User: The target is the glycine cleavage system transcriptional repressor from Gammaproteobacteria.

Target sequence: MMNVQIMVTVSGSNQTDLTKVLSDKTHALAGKWLNSKISHIDEYVAGLIKIEIDADNVEKLLTEFKSLNIHVESVDLGMVTHEKSTPLDLCIDGKDRPGLVRHITQVLSDNSIKVENMECNRLGVPAIGGTLFTSHFKIVVDEQFNKTALVSSLQEIADDLIIDLSA

Starting binder: SKEAWRAFLLNRSELKRAVRGVTDPEIADRIMAAATAEWLRRQGLPSGDEDRTDQAALDVAAYEWLQRNQ

The two are predicted to dock like this:
């Protein structure tokens, strides 16, 4: 038995409880709805549904969907890749200086790290003079990820950086 | 001074760790601000919290409670 992921596009005339019917048919063939976006505008429905299902049941599922008098297309996304790990939280604080964001993003890129989200703020600190750089990155890593190497590389940017990396 | 910046950043790091369990981000931010202002005051530095009285005390108390209860 081999599970695959498929992306199913549905469109057509709006039907009562279409989402429930599609979900029920998917469950009946031991499939899992991983994600969906389905919208209704007037008498039309259109949506995208990501489904994980046994490869042997893909054709059966699509036949069940097409029996609902709706247009159905599918794209094979391939064999199941295990769920990606939760993005890691990387926080970097320090005294602001020119090029800090550029150097940080260069280190992330050099380590083949994808940035899912980035927030950077600069806050004046009159009490001690100067500006705080504070940042929060959500990063996605692969199986070869080396936390110690990343932190060491980031620390080389400036000795005052406080680097916190956690799940 | 560089020593002041180092102490400020280390204290900020400790505060971030202490509020990690606070689920409401607005409450976490208020605790961070109040605790930072109190830390600056204890260093003999301008804190900027003189126009916030009872709320700052409540936020510091919340921070102390969090430290005692993990």
């Amino acid at each position: 038995m081999m599970n695959v992921q498929i992306m199913v596009t549905v469109s057509g005339s709006n039907q009562t409880d279409l989402t429930k019917v599609l979900s029920d048919k998917t469950h009946a063939l031991a499939g899992k709805w991983l994600n969906s976006k389905i919208s209704h505008i007037d008498e039309y429905v259109a949506g995208l549904i990501k489904i994980e299902i046994d490869a042997d049941n893909v054709e059966k599922l699509l036949t069940e969907f097409k029996s609902l008098n709706i247009h159905v297309e599918s794209v094979d996304l391939g064999m199941v890749t295990h769920e990606k790990s939760t993005p890691l939280d990387l926080c970097i604080d320090g005294k602001d200086r020119p090029g800090l964001v550029r150097h940080i993003t260069q280190v992330l890129s050099d380590n083949s790290i994808k940035v899912e989200n980035m927030e950077c703020n600069r806050l004046g600190v009159p009490a001690i003079g100067g500006t705080l750089f504070t940042s929060h990155f959500k990063i996605v890593v692969d199986e070869q990820f080396n936390k110690t190497a990343l932190v060491s590389s980031l620390q080389e940017i400036a000795d005052d950086l406080i680097i916190d990396l956690s799940a | 001074s560089k020593e002041a910046w180092r102490a400020f950043l280390l204290n900020r790091s400790e505060l971030k760790r202490a509020v990690r369990g606070v689920t409401d981000p607005e409450i976490a931010d208020r605790i961070m601000a109040a605790a930072t202002a109190e830390w600056l005051r204890r260093q003999g530095l301008p804190s900027g919290d003189e126009d916030r009285t009872d709320q700052a005390a409540l936020d510091v108390a919340a921070y102390e409670w969090l430290q005692r209860n993990q």

Expert: All structures and outcomes here are computational predictions, not assay measurements.

User: What do the binder edits Trp5→Asp, Leu9→His and Arg12→Lys do?

Expert: Predicted affinity falls sharply. In the starting design, our template, all three sit on helix 1. Trp5 lies against the target's Lys95, Val125 and Ile128 through Leu132, hydrogen-bonding to the Gly129 backbone. Leu9 meets target Asp93, Gly94, Asp160 and Ile162, while Arg12 forms a salt bridge with Asp93. The variant cannot be placed reliably, and no single edit can be blamed.

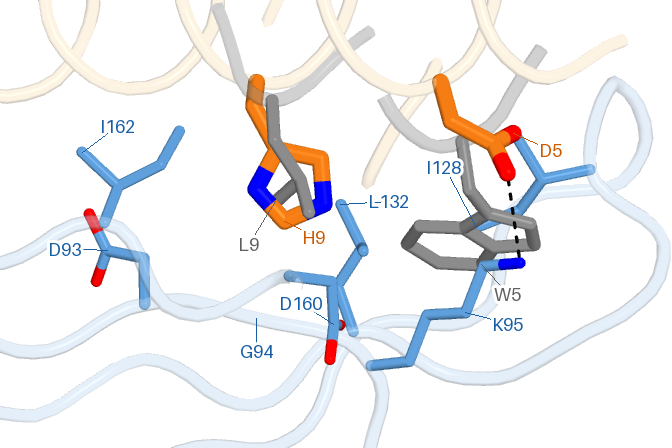
Trp5→Asp and Leu9→His near target Asp93, Lys95, Ile128 and Ile162, with old side chains gray, new ones orange and target residues blue. Dashes in these pictures mark polar contacts in a single prediction; some don't hold up in repeat predictions, and the text doesn't count them.

User: What about Ala4→Gln with Asn11→Phe?

Expert: This design scores below the template. On helix 1, position 4 touches target Ile128 either way, and position 11 has no lasting contact. Binder Lys16 gains contacts, but Arg12 loses its salt bridge to target Asp93 and hydrogen bond to Thr134, which may contribute to the drop.

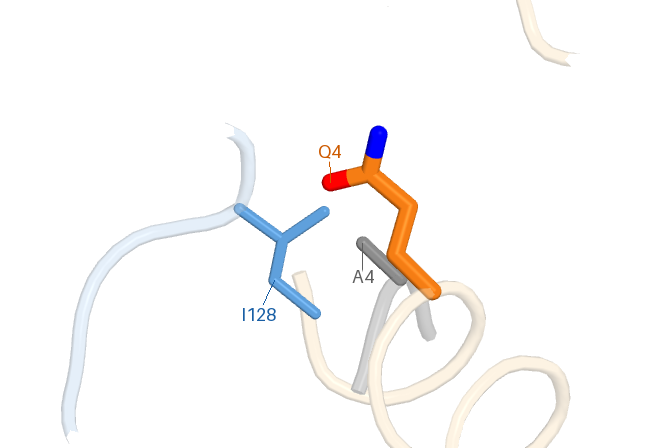
Ala4→Gln beside target Ile128.

User: And Ala4→Gly with Lys16→Arg?

Expert: The pair is computed to be strongly unfavorable, with no dependable binding geometry. Glycine may loosen helix 1 and removes the methyl group touching target Ile128. Arginine keeps the charge that pairs Lys16 with target Asp93, but changes its shape. Either could be responsible.

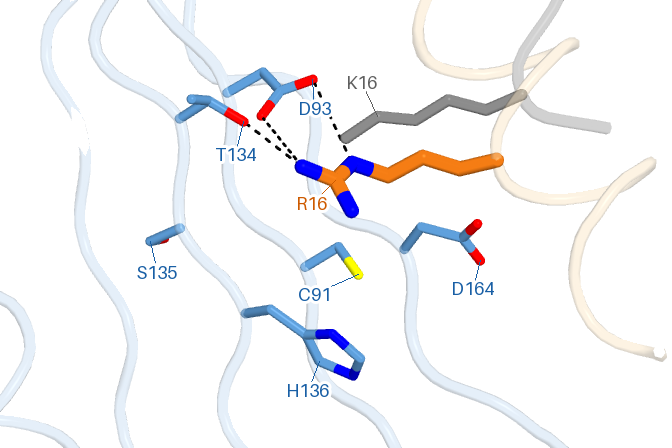
Lys16→Arg near target Asp93, Thr134 and Asp164.

User: How do Leu9→Tyr and Leu10→Phe fare?

Expert: The design is expected to be a much weaker binder, and its placement is uncertain. Leu10 only grazes target Ile162, whereas Leu9 is well surrounded, so crowding by tyrosine is a plausible cause, though it is not tested alone.

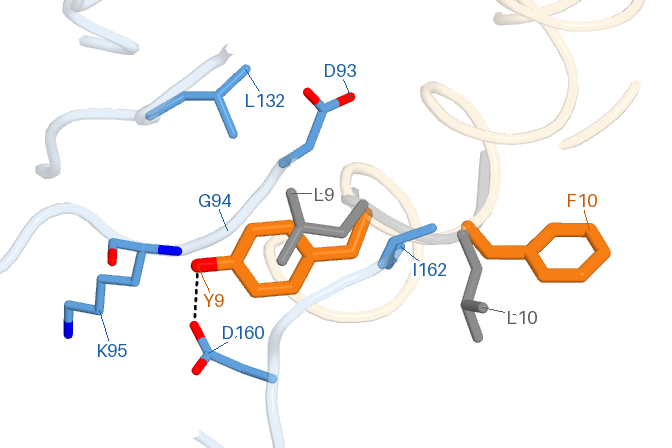
Leu9→Tyr and Leu10→Phe near target Asp93, Gly94, Asp160 and Ile162.

User: What happens with Trp5→Ile and Phe8→Leu?

Expert: Predicted affinity falls steeply, and no convincing complex emerges. Both original rings rest on target Val125, Ile128 and Leu132. The replacements are still hydrophobic, which suggests that this patch needs the breadth of at least one of those rings.

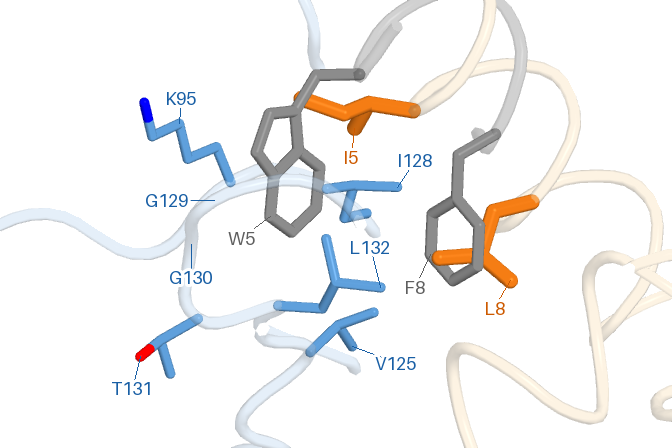
Trp5→Ile and Phe8→Leu near target Val125, Ile128 and Leu132.

User: And Leu9→Gly alone?

Expert: It scores far below the template, with no trustworthy docked position. Glycine removes the side chain covering target Gly94 and Ile162 and also favors helices less, so lost packing and added flexibility could both matter.

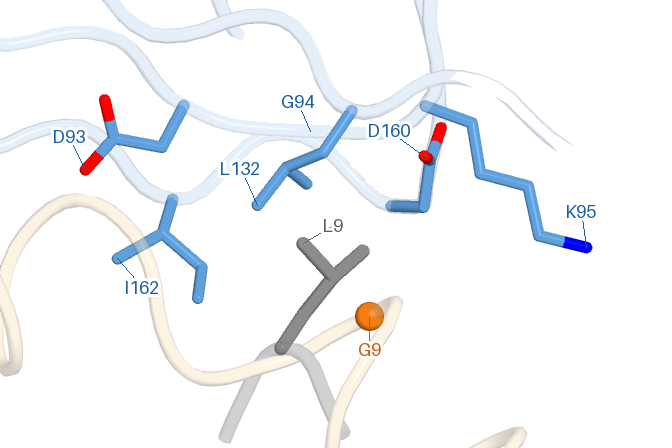
Leu9→Gly near target Asp93, Gly94 and Ile162.

User: What about Ala4→Gln with Ala62→Arg?

Expert: Predicted affinity rises, and this design becomes the template. Gln4 touches target Ile128 as alanine does, and position 62, on helix 3, has no stable contact before or after, so the contacts do not explain the gain. Gln4 also appears in the unfavorable pair with Phe11, so its own effect is unresolved.

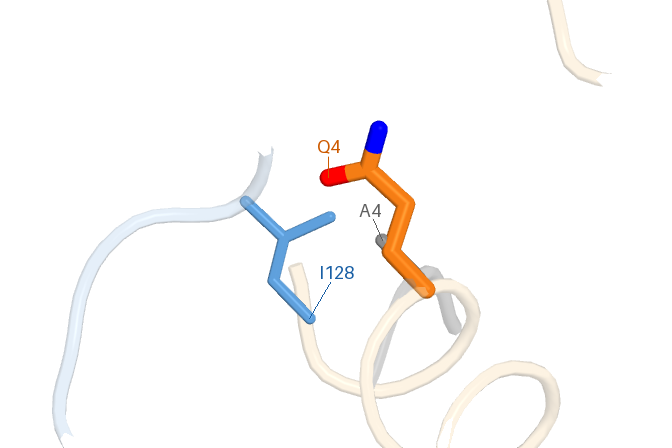
Ala4→Gln next to target Ile128.

User: What does Arg68→Glu do?

Expert: Predicted affinity is essentially unchanged, and the template keeps Arg68. Neither residue at this helix 3 position holds a target contact here, consistent with a neutral charge reversal.

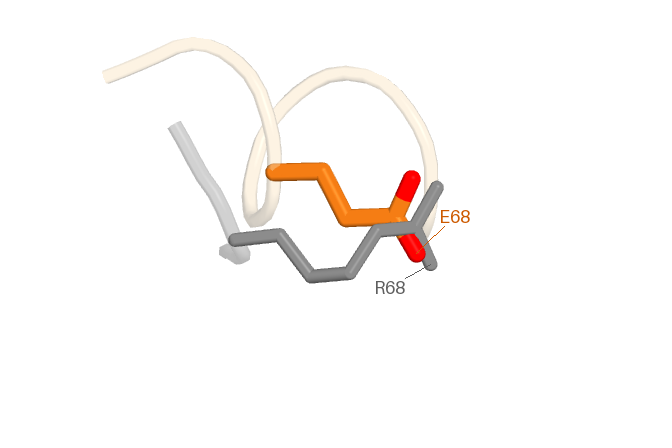
Arg68→Glu, with no target residue close enough to draw.

User: And Ile27→Val, Arg30→Ala and Asp49→Glu?

Expert: Together they are computed to be unfavorable. Positions 27 and 30 on helix 2 and 49 on helix 3 do not engage the target in either design. The contacts offer no explanation, though the binder's own fold might be affected.

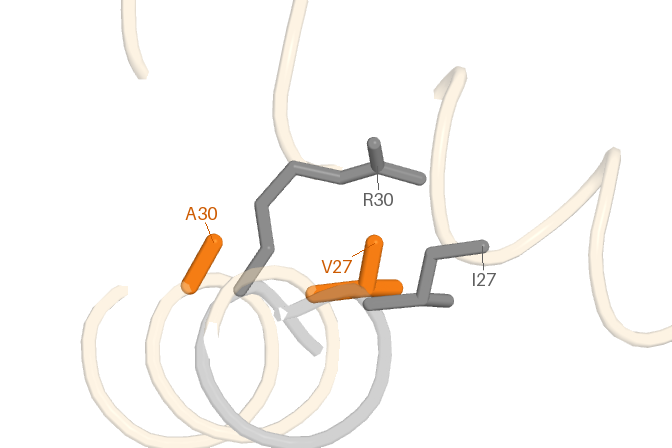
Ile27→Val and Arg30→Ala, with no target residue within drawing range.

User: How about Phe8→Tyr, Arg12→Glu and Arg20→Tyr?

Expert: This is expected to be a far weaker binder, without a reliable pose. Tyr8 brings a hydroxyl to a hydrophobic patch, Glu12 could repel target Asp93, and Tyr20 cannot make the salt bridge joining the binder's loop residue Arg20 to target Asp164. Their effects cannot be separated.

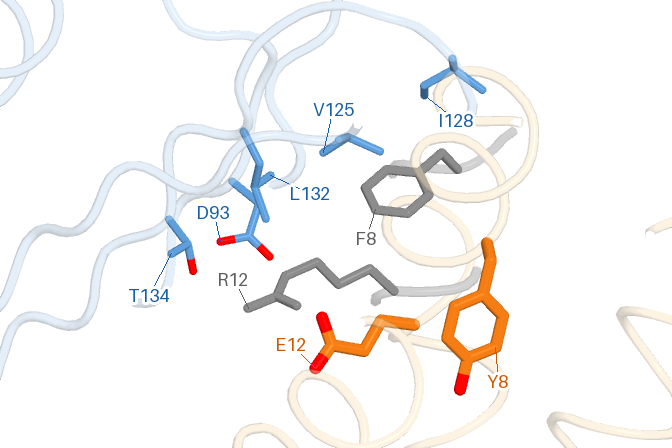
Phe8→Tyr and Arg12→Glu laid onto the template's pose, near target Asp93, Val125, Leu132 and Thr134.

User: What comes of Leu10→Glu, Arg12→Leu and Leu40→Arg?

Expert: The design scores above the template and replaces it. Leu12 gives up arginine's bonds to target Asp93 and Thr134 but stays against Leu132, a suitable nonpolar partner. Glu10 only brushes target Ile162, where Leu10 packs in the previous template, and binder positions 40 and 46 lose contact with target Ala127. Meanwhile, binder Lys16 and Glu64 gain hydrogen bonds to target Thr134, and binder Tyr63 meets target Leu123. These gains may outweigh the losses, but no edit earns the credit alone.

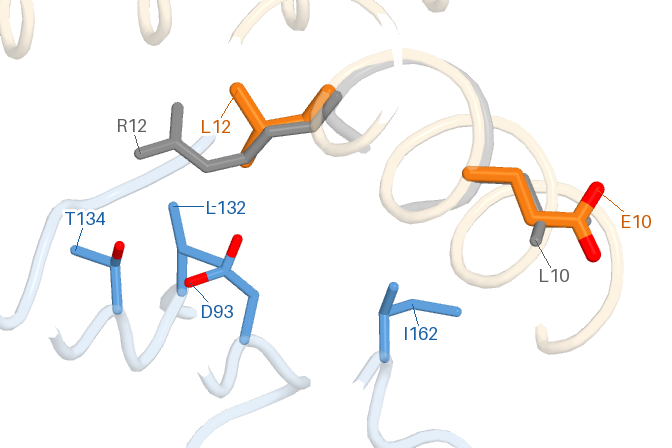
Arg12→Leu and Leu10→Glu near target Asp93, Leu132, Thr134 and Ile162.

User: And Asp51→Arg?

Expert: The edit is computed to be favorable and joins the template. Neither side chain at this helix 3 position makes a persistent target contact, so direct interactions do not account for it. Longer-range electrostatics is one possibility.

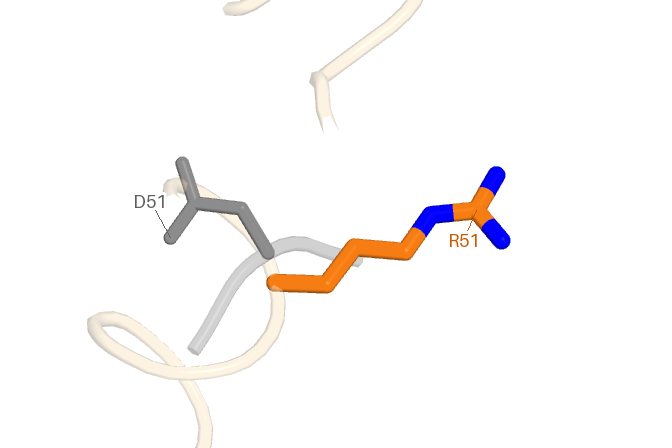
Asp51→Arg, with no target residue near enough to show.

User: What does Thr53→Ile change?

Expert: It scores about level with the template, so Thr53 stays. Both residues reach target Ile128 from helix 3, and extra hydrophobicity apparently adds little.

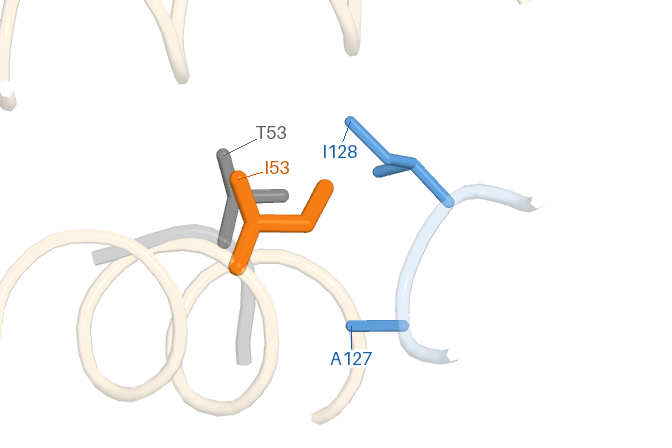
Thr53→Ile beside target Ala127 and Ile128.

User: What about Ser13→Leu with Leu45→Gly?

Expert: Predicted affinity holds roughly steady, and neither edit is kept. On helix 1, Ser13 skims target Ile162, while Leu13 settles against both Ile162 and Asp164. Binder loop position 45 has no regular partner either way. The added packing may be worth little, or glycine may offset it.

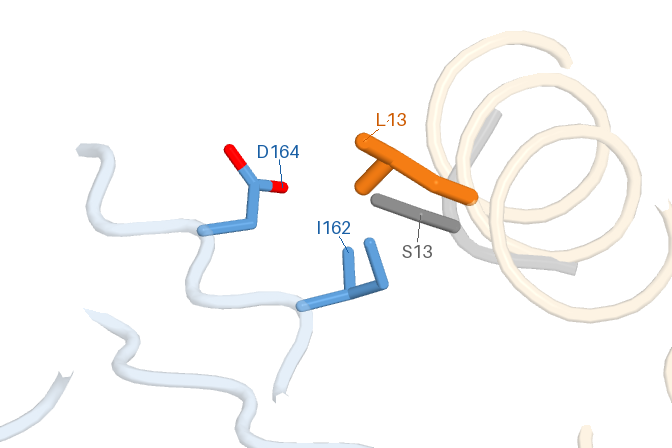
Ser13→Leu beside target Ile162 and Asp164.

User: And Val60→Arg?

Expert: Predicted affinity falls a long way. Val60, on helix 3, lightly touches target Leu123 and Leu132. Arginine presses against both, plus Asn121 and Thr134, while binder Tyr63 loses its hold on Leu123. A long, charged side chain probably fits poorly by these leucines, despite touching more of the target.

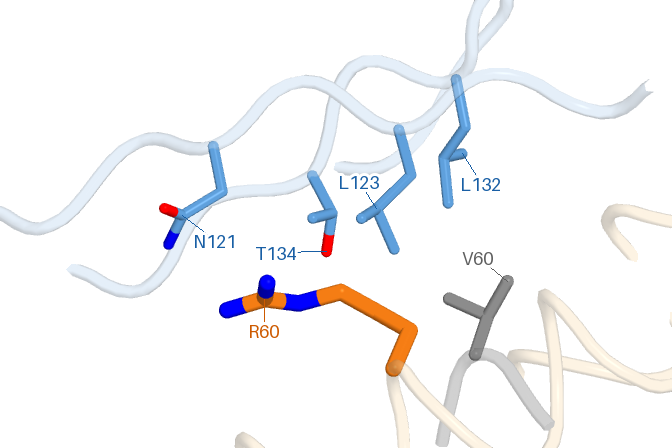
Val60→Arg near target Asn121, Leu123, Leu132 and Thr134.

User: How do Trp5→Asp and Leu12→Tyr fare?

Expert: The design is expected to be a weaker binder than the template. Asp5 forms a salt bridge with target Lys95 and still touches Ile128, but loses tryptophan's wider packing and backbone hydrogen bond. Tyr12 keeps target Leu132 and adds contact with Asp93 and a hydrogen bond to Thr134. Binder Gln4 and Thr53 both leave target Ile128. The new polar bonds seem not to repay the lost packing, though the edits are not tested separately.

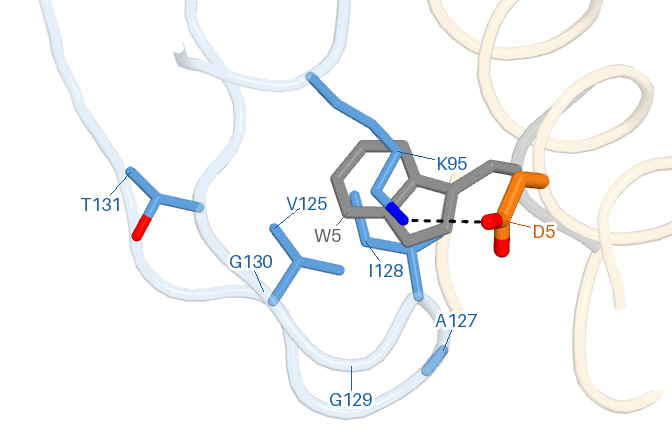
Trp5→Asp near target Lys95, Val125, Ile128 and Gly129.

User: Which design is best overall?

Expert: It is the template carrying Ala4→Gln, Leu10→Glu, Arg12→Leu, Leu40→Arg, Asp51→Arg and Ala62→Arg. It scores far above the start, and its interface is predicted with confidence.

Final binder: SKEQWRAFLENLSELKRAVRGVTDPEIADRIMAAATAEWRRRQGLPSGDERRTDQAALDVARYEWLQRNQ

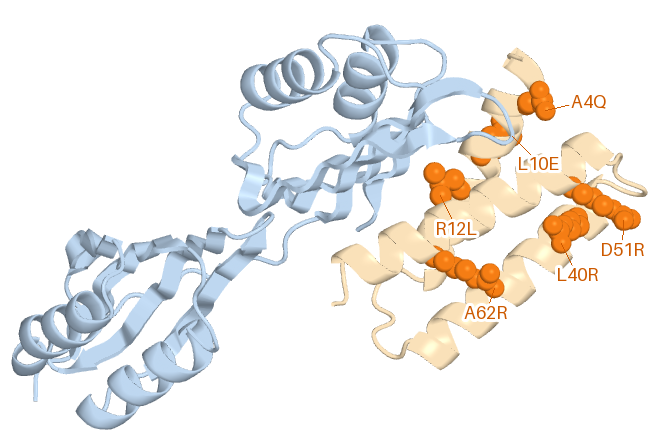
The final complex, with the target pale blue, the binder pale orange and side chains that differ from the start as orange spheres.

User: What does this target want from a binder?

Expert: The predictions favor a hydrophobic face on helix 1. Aromatic Trp5 and Phe8 cover target Val125, Ile128 and Leu132, with Trp5 also bonding to the target's Gly129 backbone. Leu9 fits against target Asp93, Gly94 and Ile162. Position 12 accepts leucine against target Leu132, so its salt bridge is dispensable, at least alongside the accompanying edits.

Farther along, the favored design sets positive side chains against target acids: Lys16 with Asp93, and Arg17 and Arg20 with Asp164. From helix 3, Thr53, Tyr63 and Arg68 meet target Ile128, Leu123 and His136 respectively, and arginine is preferred to aspartate at binder position 51 without a steady contact.

In the binder, the predictions disfavor glycine at 9 and arginine at 60. Combined edits also argue, less directly, against replacing the rings at 5 and 8, putting a ring at 9, or facing target Asp93 with an acid at 12.